The target is a response regulator from Burkholderiales genera incertae sedis.

Target sequence: MRILIVDDDADAARGLADLLLFYGHQALVAHSATEGLRLGEVLRPEVVITDIGMPGVSGLEAARLFRQTGWGSHARLIALTGWPAARAHARILKAGFFAHLRKPVEIAELLLALPTQDTGWGVPAGQAAEAPNASCAGG

Starting nanobody, numbered sequentially along the chain: QVQLQESGGGLVQAGGSLRLSCVASGRISSNYVMVWFRQAPGKERKFVAAILGERTSEAESVKGRFTISRDNAKNTVHLQMNSLKPEDTAVYYCHSQSLGSSGGYWGKGTQVTVSS

This is the structural model for those sequences.
Amino acid sequence: MRILIVDDDADAARGLADLLLFYGHQALVAHSATEGLRLGEVLRPEVVITDIGMPGVSGLEAARLFRQTGWGSHARLIALTGWPAARAHARILKAGFFAHLRKPVEIAELLLALPTQDTGWGVPAGQAAEAPNASCAGG
Amino acid sequence: QVQLQESGGGLVQAGGSLRLSCVASGRISSNYVMVWFRQAPGKERKFVAAILGERTSEAESVKGRFTISRDNAKNTVHLQMNSLKPEDTAVYYCHSQSLGSSGGYWGKGTQVTVSS
Repeated sequence: MRILIVDDDADAARGLADLLLFYGHQALVAHSATEGLRLGEVLRPEVVITDIGMPGVSGLEAARLFRQTGWGSHARLIALTGWPAARAHARILKAGFFAHLRKPVEIAELLLALPTQDTGWGVPAGQAAEAPNASCAGG
Repeated sequence: QVQLQESGGGLVQAGGSLRLSCVASGRISSNYVMVWFRQAPGKERKFVAAILGERTSEAESVKGRFTISRDNAKNTVHLQMNSLKPEDTAVYYCHSQSLGSSGGYWGKGTQVTVSS
């Protein structure tokens, strides 16, 4: 898969990119939302992984910008967050993310969030909620 | 491993033009994104332009003035800079990432100075 990683922490982004490359994906790193927008124009990624950081940071705004592009309207957006999962979940889904993962990222969770090749694993955008969000299992 | 060397920098008056080149010692193909960044004194490094295959993208601040291109036969990427302004003064770096291998590579940079 073509994957774009957007994270202002260059070391974290490079580490994640190298890990995805090890598992056979194509990955590029962008260090800002603006850089991500431009690299997305040339890469046309199938997945964008964005660190959304603490409240008030551009990660959620970046999602809106990506969705307004031709390439970004069809990309799966995955958020990386340090936020408590219960409070962050609704805000992340409202911003157009398919899923969110807590930092530090476990590779197994990341790989499960990626699209699959028509194996019947197609989870609707933002609808992995029945799974690891155990707090919503009743709903 | 890819080694990158920038050239073509120098002193130029405002309104003038320069053409930067980035020569790769290792093979670069359409599977590499090649990026120009610039860093003004005391400022953070900023994106200028990128090329991947036939696709290009330029930062808003340089659109219409700067054009990135690639010469695959010479394993070289160019940045044509026209209508130069003093705010374009910076060290310009070539950067490369492969879609299929780990790590990124940086050149040593070339100084561009635009006098008013």

All structures and binding effects described here were computed, and none was measured.

## Variant 1: S57A, S101T

S57A in CDR2 and S101T in CDR3 were together predicted to strengthen binding. S57 had rested against target R38 and E41 and hydrogen-bonded to E41. Alanine gave up that bond but stayed against both residues, suggesting that a close fit mattered more than the hydroxyl. Binder position 101 only grazed target L21, before and after. Neither mutation can be credited alone, and the pair became the working design.

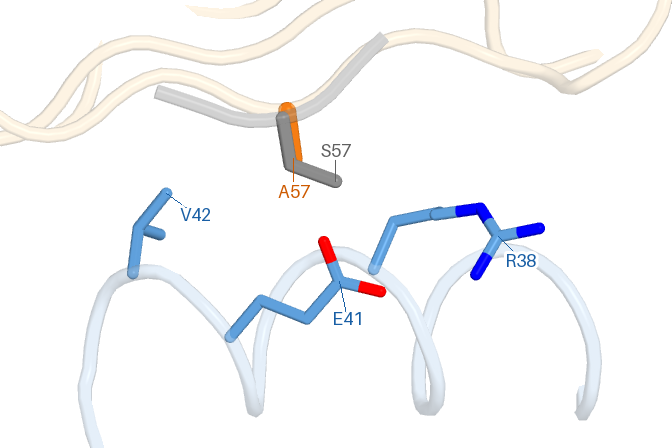
S57A beside target R38, E41 and V42, with the old side chain in gray, the new one in orange and target residues in blue. These views use one predicted model apiece and draw its polar contacts as dashes; the description keeps to bonds found in a majority of the models.

## Variant 2: R55Y, L99G

With R55Y in CDR2 and L99G in CDR3, the nanobody was expected to be a much weaker binder, and no reliable complex emerged. R55 had lain against target V42 and R44, hydrogen-bonding to the V42 backbone, while L99 had covered target Q26, L28 and L43. Glycine would leave that largely hydrophobic patch bare, a plausible cost. Neither mutation was kept.

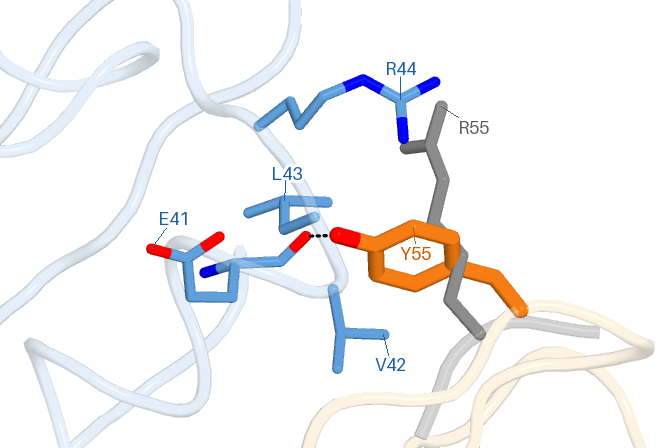
R55Y with target E41, V42, L43 and R44.

## Variant 3: V33L, A50L, R55Y

The predicted effect of V33L, A50L and R55Y was strongly negative, leaving the working design unchanged. V33 in CDR1 already reached target L28, and A50 in CDR2 lightly brushed target L39 and V42. Two leucines might have crowded this surface, but the binder could not be placed with confidence, and their effect cannot be separated from the tyrosine's.

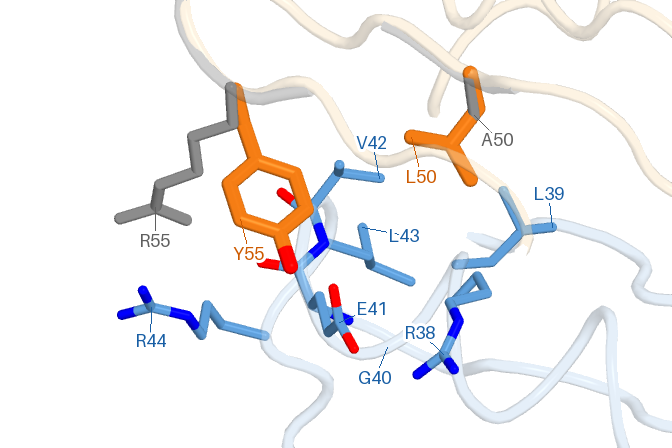
R55Y and A50L laid onto the earlier design's pose, along target residues R38 to R44.

## Variant 4: G100Y, G103H

Two CDR3 mutations, G100Y and G103H, were predicted to be harmful and were dropped. Y100 gained packing and a hydrogen bond with target Q26, and binder S102 bonded to target D18. However, position 103 lost its backbone bond to D18, Q97 lost its bond to target R14, and L99 left target L43. Replacing the glycines may have reshaped the loop at the expense of existing contacts.

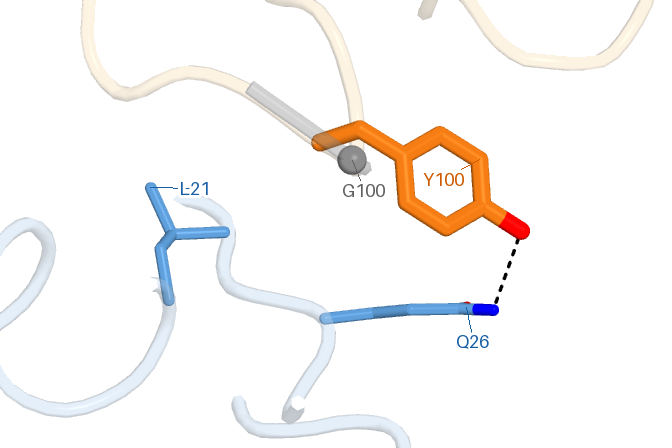
G100Y near target L21 and Q26.

## Variant 5: R55N, L99I

Combining R55N with L99I was predicted to weaken binding, so the working design stood. N55 preserved the bond to the backbone of target V42 and removed a positive charge near target R44, but also lost the packing there. I99 gained a backbone-to-backbone hydrogen bond with target A27 while losing target L43, and binder S102 traded packing on target D18 for a hydrogen bond. The lost packing may have outweighed the new bonds.

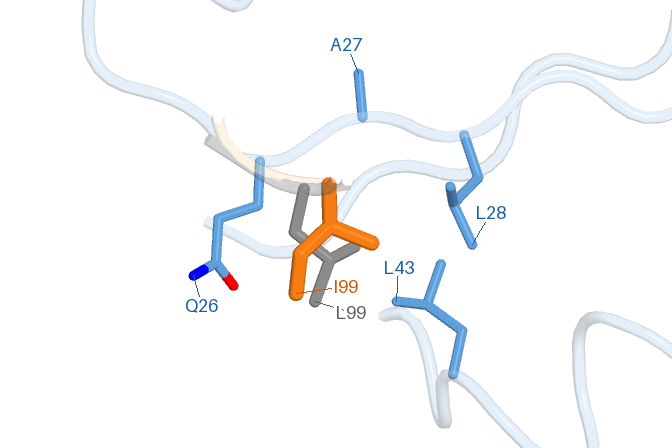
L99I among target Q26, A27, L28 and L43.

## Variant 6: L52I, G103Q

L52I with G103Q was expected to give a far weaker binder and was set aside. L52 in CDR2 had sat against target V42 and L43, and the G103 backbone had bonded to target D18. Isoleucine branches closer to the backbone than leucine, and glutamine allows fewer backbone shapes than glycine. Either could have spoiled the fit, though there was no dependable structure to check.

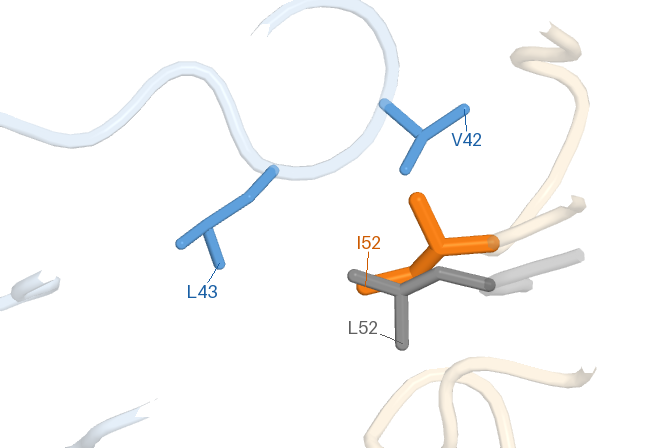
L52I next to target V42 and L43.

## Variant 7: T56W, A57H, Q97N

T56W, A57H and Q97N were predicted to be very harmful and were not retained. The complex became uncertain, leaving only the old contacts as clues. Q97 in CDR3 had touched target L28 and V29 and hydrogen-bonded to target R14 and the V29 backbone, which the shorter asparagine might not reach. The other two mutations put rings where small side chains had faced the target helix bearing R38, E41 and V42.

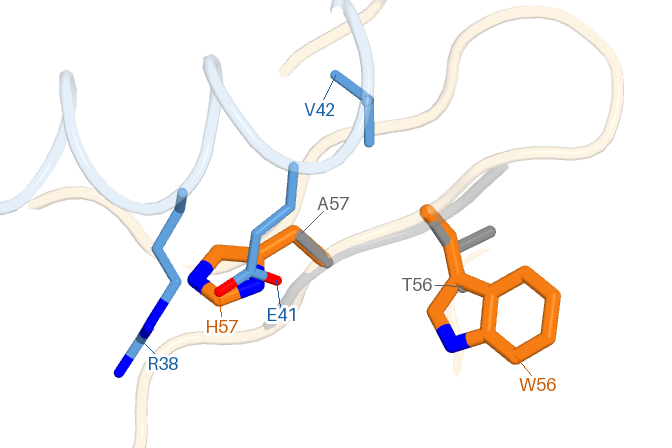
A57H and T56W superimposed on the earlier pose, with target R38, E41 and V42.

## Variant 8: R55I, E58L, L99F

For R55I, E58L and L99F, the predicted effect was sharply negative, and all three were discarded. Isoleucine could not supply a side-chain hydrogen bond to target V42, and phenylalanine may have fitted poorly between target Q26, L28 and L43. E58 had bonded to target R38 through its backbone, which leucine could in principle do too. Without a credible pose, the cause stayed unresolved.

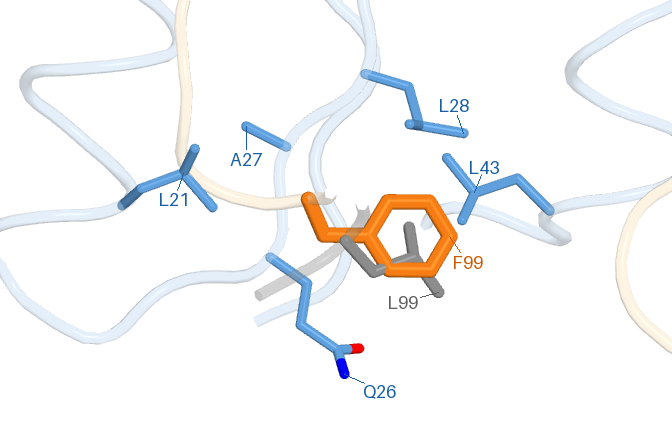
L99F placed on the earlier pose, near target Q26, L28 and L43.

## Variant 9: Y32F, L99I, G103A

Y32F, L99I and G103A were predicted to weaken binding greatly, and the working design stayed as it was. Binder position 32 made no lasting contact in either form. I99 again bonded to target A27, and S102 to target D18, but I99 lost target L43 and A103 lacked glycine's bond to D18. Binder F47, E58 and Q97 also lost contacts with target E35, R38 and R14, respectively. Such scattered losses suggest that the whole nanobody sat differently.

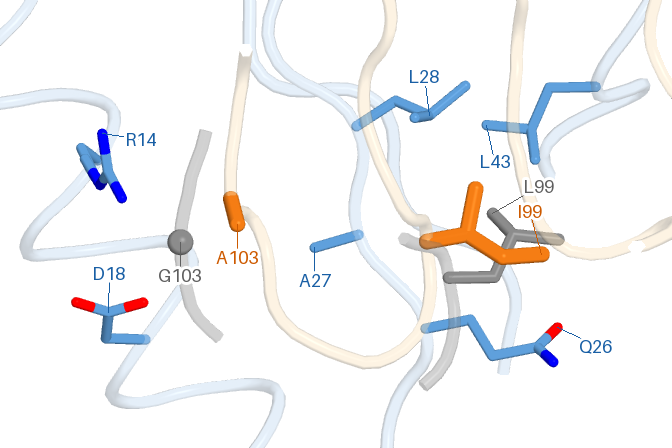
L99I and G103A with target R14, D18, Q26, A27, L28 and L43.

## Variant 10: L52S, A57D

The variant carrying L52S and A57D was expected to be a much weaker binder and went no further. No convincing complex was obtained, but chemistry suggests two reasons. Serine would remove most of the hydrophobic cover over target V42 and L43. Aspartate, though close to the positive target R38, would also bring a negative charge up against target E41.

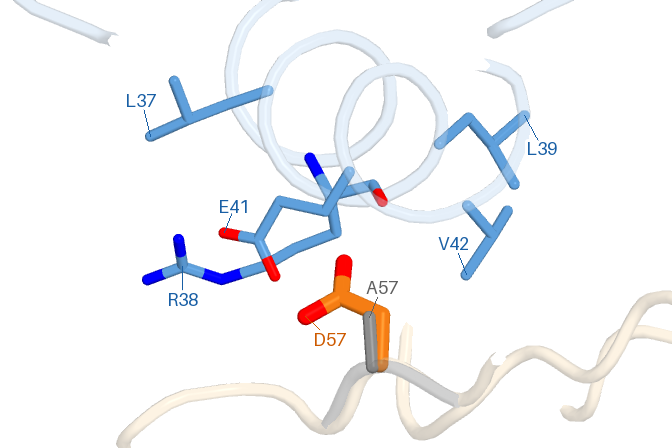
A57D overlaid on the earlier pose, facing target R38, E41 and V42.

## Variant 11: L52I, G103R

Pairing L52I with G103R was predicted to be severely harmful, and neither was adopted. Arginine might have paired with target D18, near the old glycine, but the binder found no trustworthy placement. Since both this variant and variant 6 contained L52I and removed G103, they do not reveal which change did the damage.

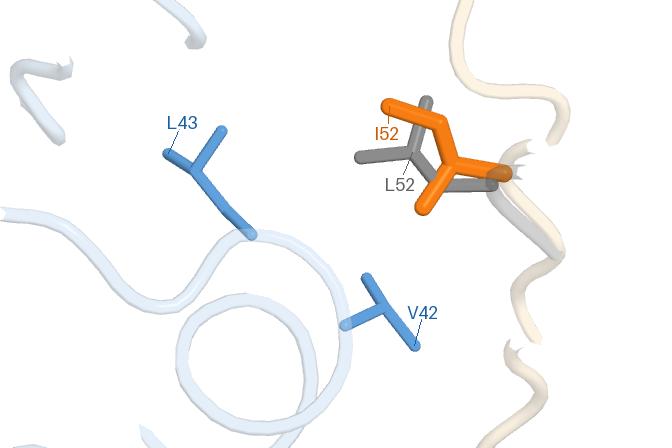
L52I mapped onto the earlier pose, beside target V42 and L43.

## Variant 12: R55F, A59V, G103E

R55F, A59V and G103E had a large negative predicted effect and were rejected. Phenylalanine could not reproduce arginine's bond to the backbone of target V42, and glutamate would put an acid near target D18. A59 had only skimmed target R38. Lost bonding and charge repulsion are reasonable guesses, but the modelled complex was too uncertain to support either.

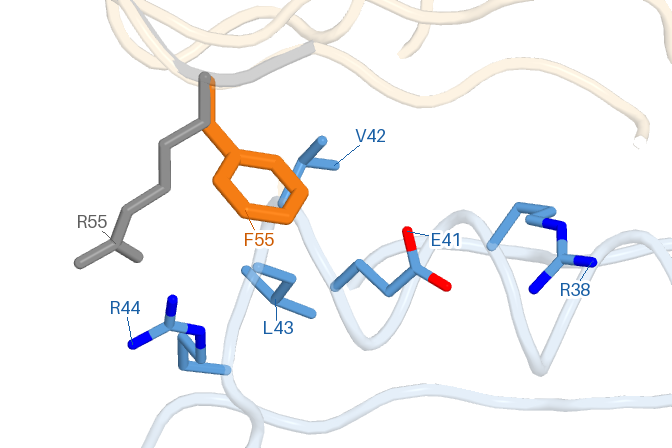
R55F set onto the earlier pose, with target E41, V42, L43 and R44.

## Variant 13: L99I, S102R, G104E

With L99I, S102R and G104E in CDR3, the nanobody was expected to be a stronger binder, and it became the working design. Where G104 had hardly reached target R14, glutamate formed a salt bridge. R102 stayed against the acidic target D18, now with a complementary charge. I99 added the backbone bond to target A27, this time holding on to target L43 as well as Q26 and L28.

Binder G103 lost its bond to D18, so that bond was apparently dispensable. L99I had also appeared in two losing variants, which hints that the charge pairing helped, although no mutation was tested alone.

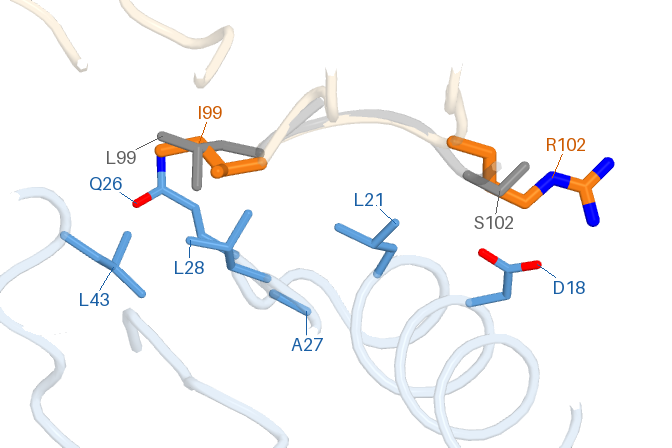
L99I and S102R with target D18, Q26, A27, L28 and L43.

## Variant 14: Q97M, I99Y

Q97M and I99Y were predicted to weaken binding substantially and were not carried forward. Methionine is about as long as glutamine but lacks the amide that had bonded to target R14 and the V29 backbone. Tyrosine may also have been too large for the place I99 occupied against target L28 and L43. Both ideas are inferences, as the pose was unreliable.

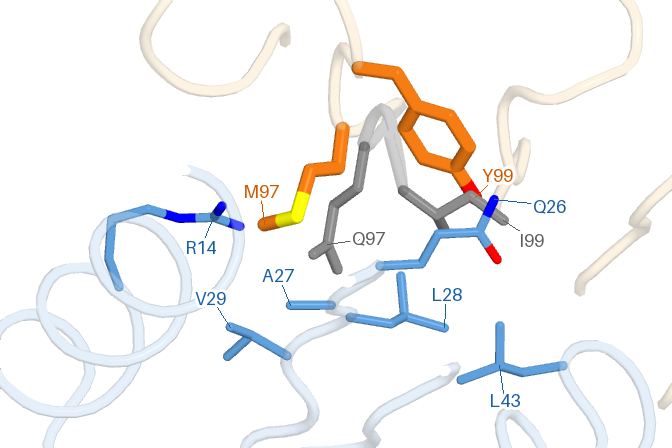
Q97M and I99Y laid over the earlier pose, with target R14, Q26, L28, V29 and L43.

## Variant 15: V33A, G100T

V33A and G100T were predicted to be helpful, and both joined the working design. Alanine still reached target L28, so valine's extra methyl groups were not needed for that contact. G100 had made only glancing contact with target L21 and Q26, whereas threonine settled against Q26. Tyrosine had reached Q26 too in variant 4, but with losses elsewhere that were absent here. The added packing may explain the gain, though the smaller residue at 33 could have contributed.

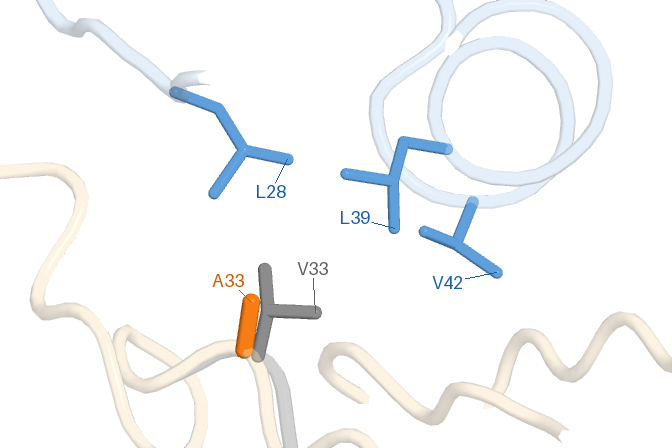
V33A near target L28, L39 and V42.

## Variant 16: Q97I, T101V

The predicted effect of Q97I and T101V was heavily negative, so neither was taken up. No well-defined complex remained. T101 had scarcely met target L21, and valine is similar in shape. Suspicion therefore falls more on Q97I, which removed the amide linking target R14 and V29, although the pair does not prove it.

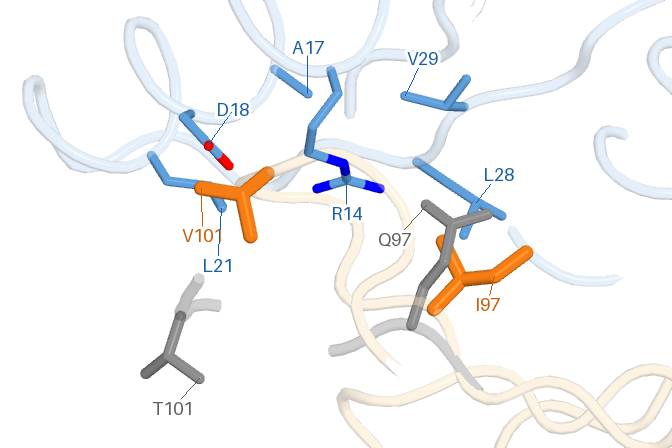
Q97I and T101V superimposed on the earlier pose, with target R14, L21, L28 and V29.

## Variant 17: V35I, L52P

V35I in CDR1 and L52P in CDR2 were expected to yield a far weaker binder and were left out. Binder position 35 shifted its faint contact from target L39 to target E35. P52 still touched target V42 and L43, but binder I99 lost its hold on L43. These modest changes do not explain so large a drop, though proline may have strained the CDR2 backbone.

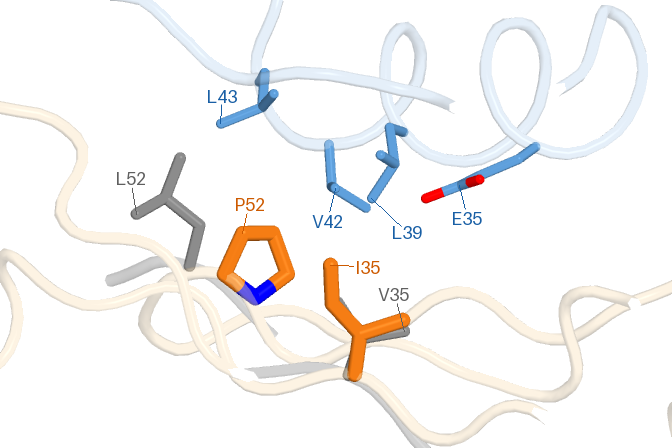
Binder mutations L52P and V35I with target E35, L39, V42 and L43.

## Variant 18: L52Y, R55Y, E104D

L52Y, R55Y and E104D were predicted to weaken binding, and the working design was retained. Y52 kept both target V42 and L43, while Y55 kept V42 but left target R44. The shorter D104 touched target R14 without forming the salt bridge, one likely cost. Binder T100 also lost target Q26, although G103 regained its bond to target D18. Because this complex held together, tyrosine at 55 does not always disrupt the pose.

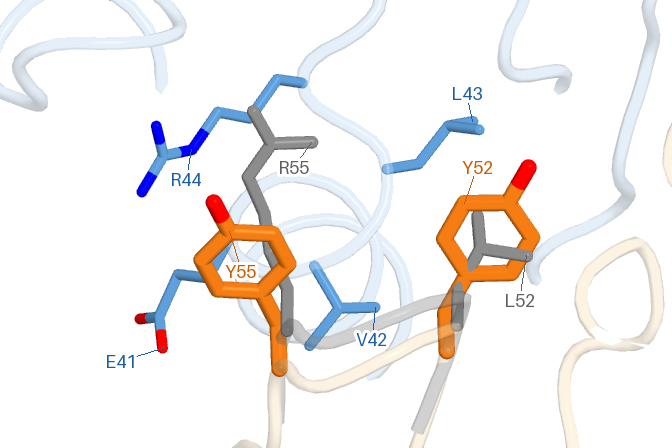
R55Y and L52Y alongside target E41, V42, L43 and R44.

## The final design

The best design was variant 15, carrying V33A, S57A, L99I, G100T, S101T, S102R and G104E. It was expected to be a much stronger binder than the starting nanobody, and its interface was modelled with confidence.

Final sequence: QVQLQESGGGLVQAGGSLRLSCVASGRISSNYAMVWFRQAPGKERKFVAAILGERTAEAESVKGRFTISRDNAKNTVHLQMNSLKPEDTAVYYCHSQSITTRGEYWGKGTQVTVSS

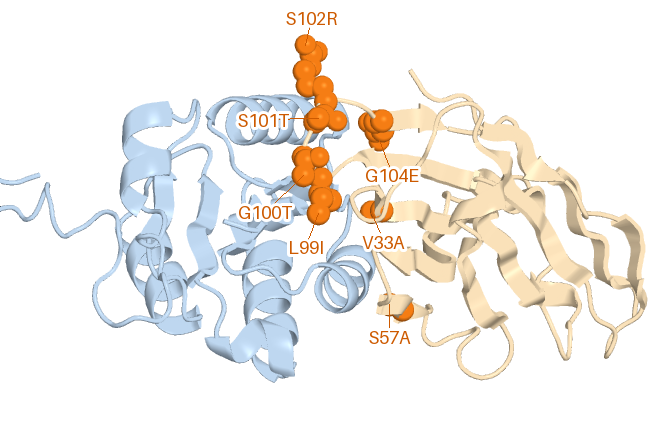
The whole final complex, with the target in pale blue, the binder in pale orange and side chains that differ from the start as orange spheres.

## What this target wants from a binder

The predictions favored a hydrophobic center with moderately sized side chains: binder L52 on target V42 and L43, I99 on target L28 and L43, and the small A33 on L28. I99 also bonded to the backbone of target A27, and T100 added contact with target Q26. Glutamine was favored at binder position 97, where it bonded to target R14 and the V29 backbone. Every variant replacing it fared far worse, though always with other mutations present.

Along the target helix, framework F37 and F47 supplied aromatic packing on target E35, with F47 extending to R38 and L39. The small A57 fitted against target R38 and E41. Around the edges, the final model paired opposite charges: binder E60 with target R38, R102 with target D18, and E104 with target R14. Binder R55 was the exception, since it sat near the like-charged target R44, yet no variant replacing it improved the prediction.

The predictions argued against combinations that put glycine or an aromatic ring at binder position 99, replaced L52, added bulk or an acid at 57, or shortened E104. They also favored keeping G103, perhaps for its backbone flexibility. Since every variant changed several residues, these preferences are best treated as patterns to test one mutation at a time.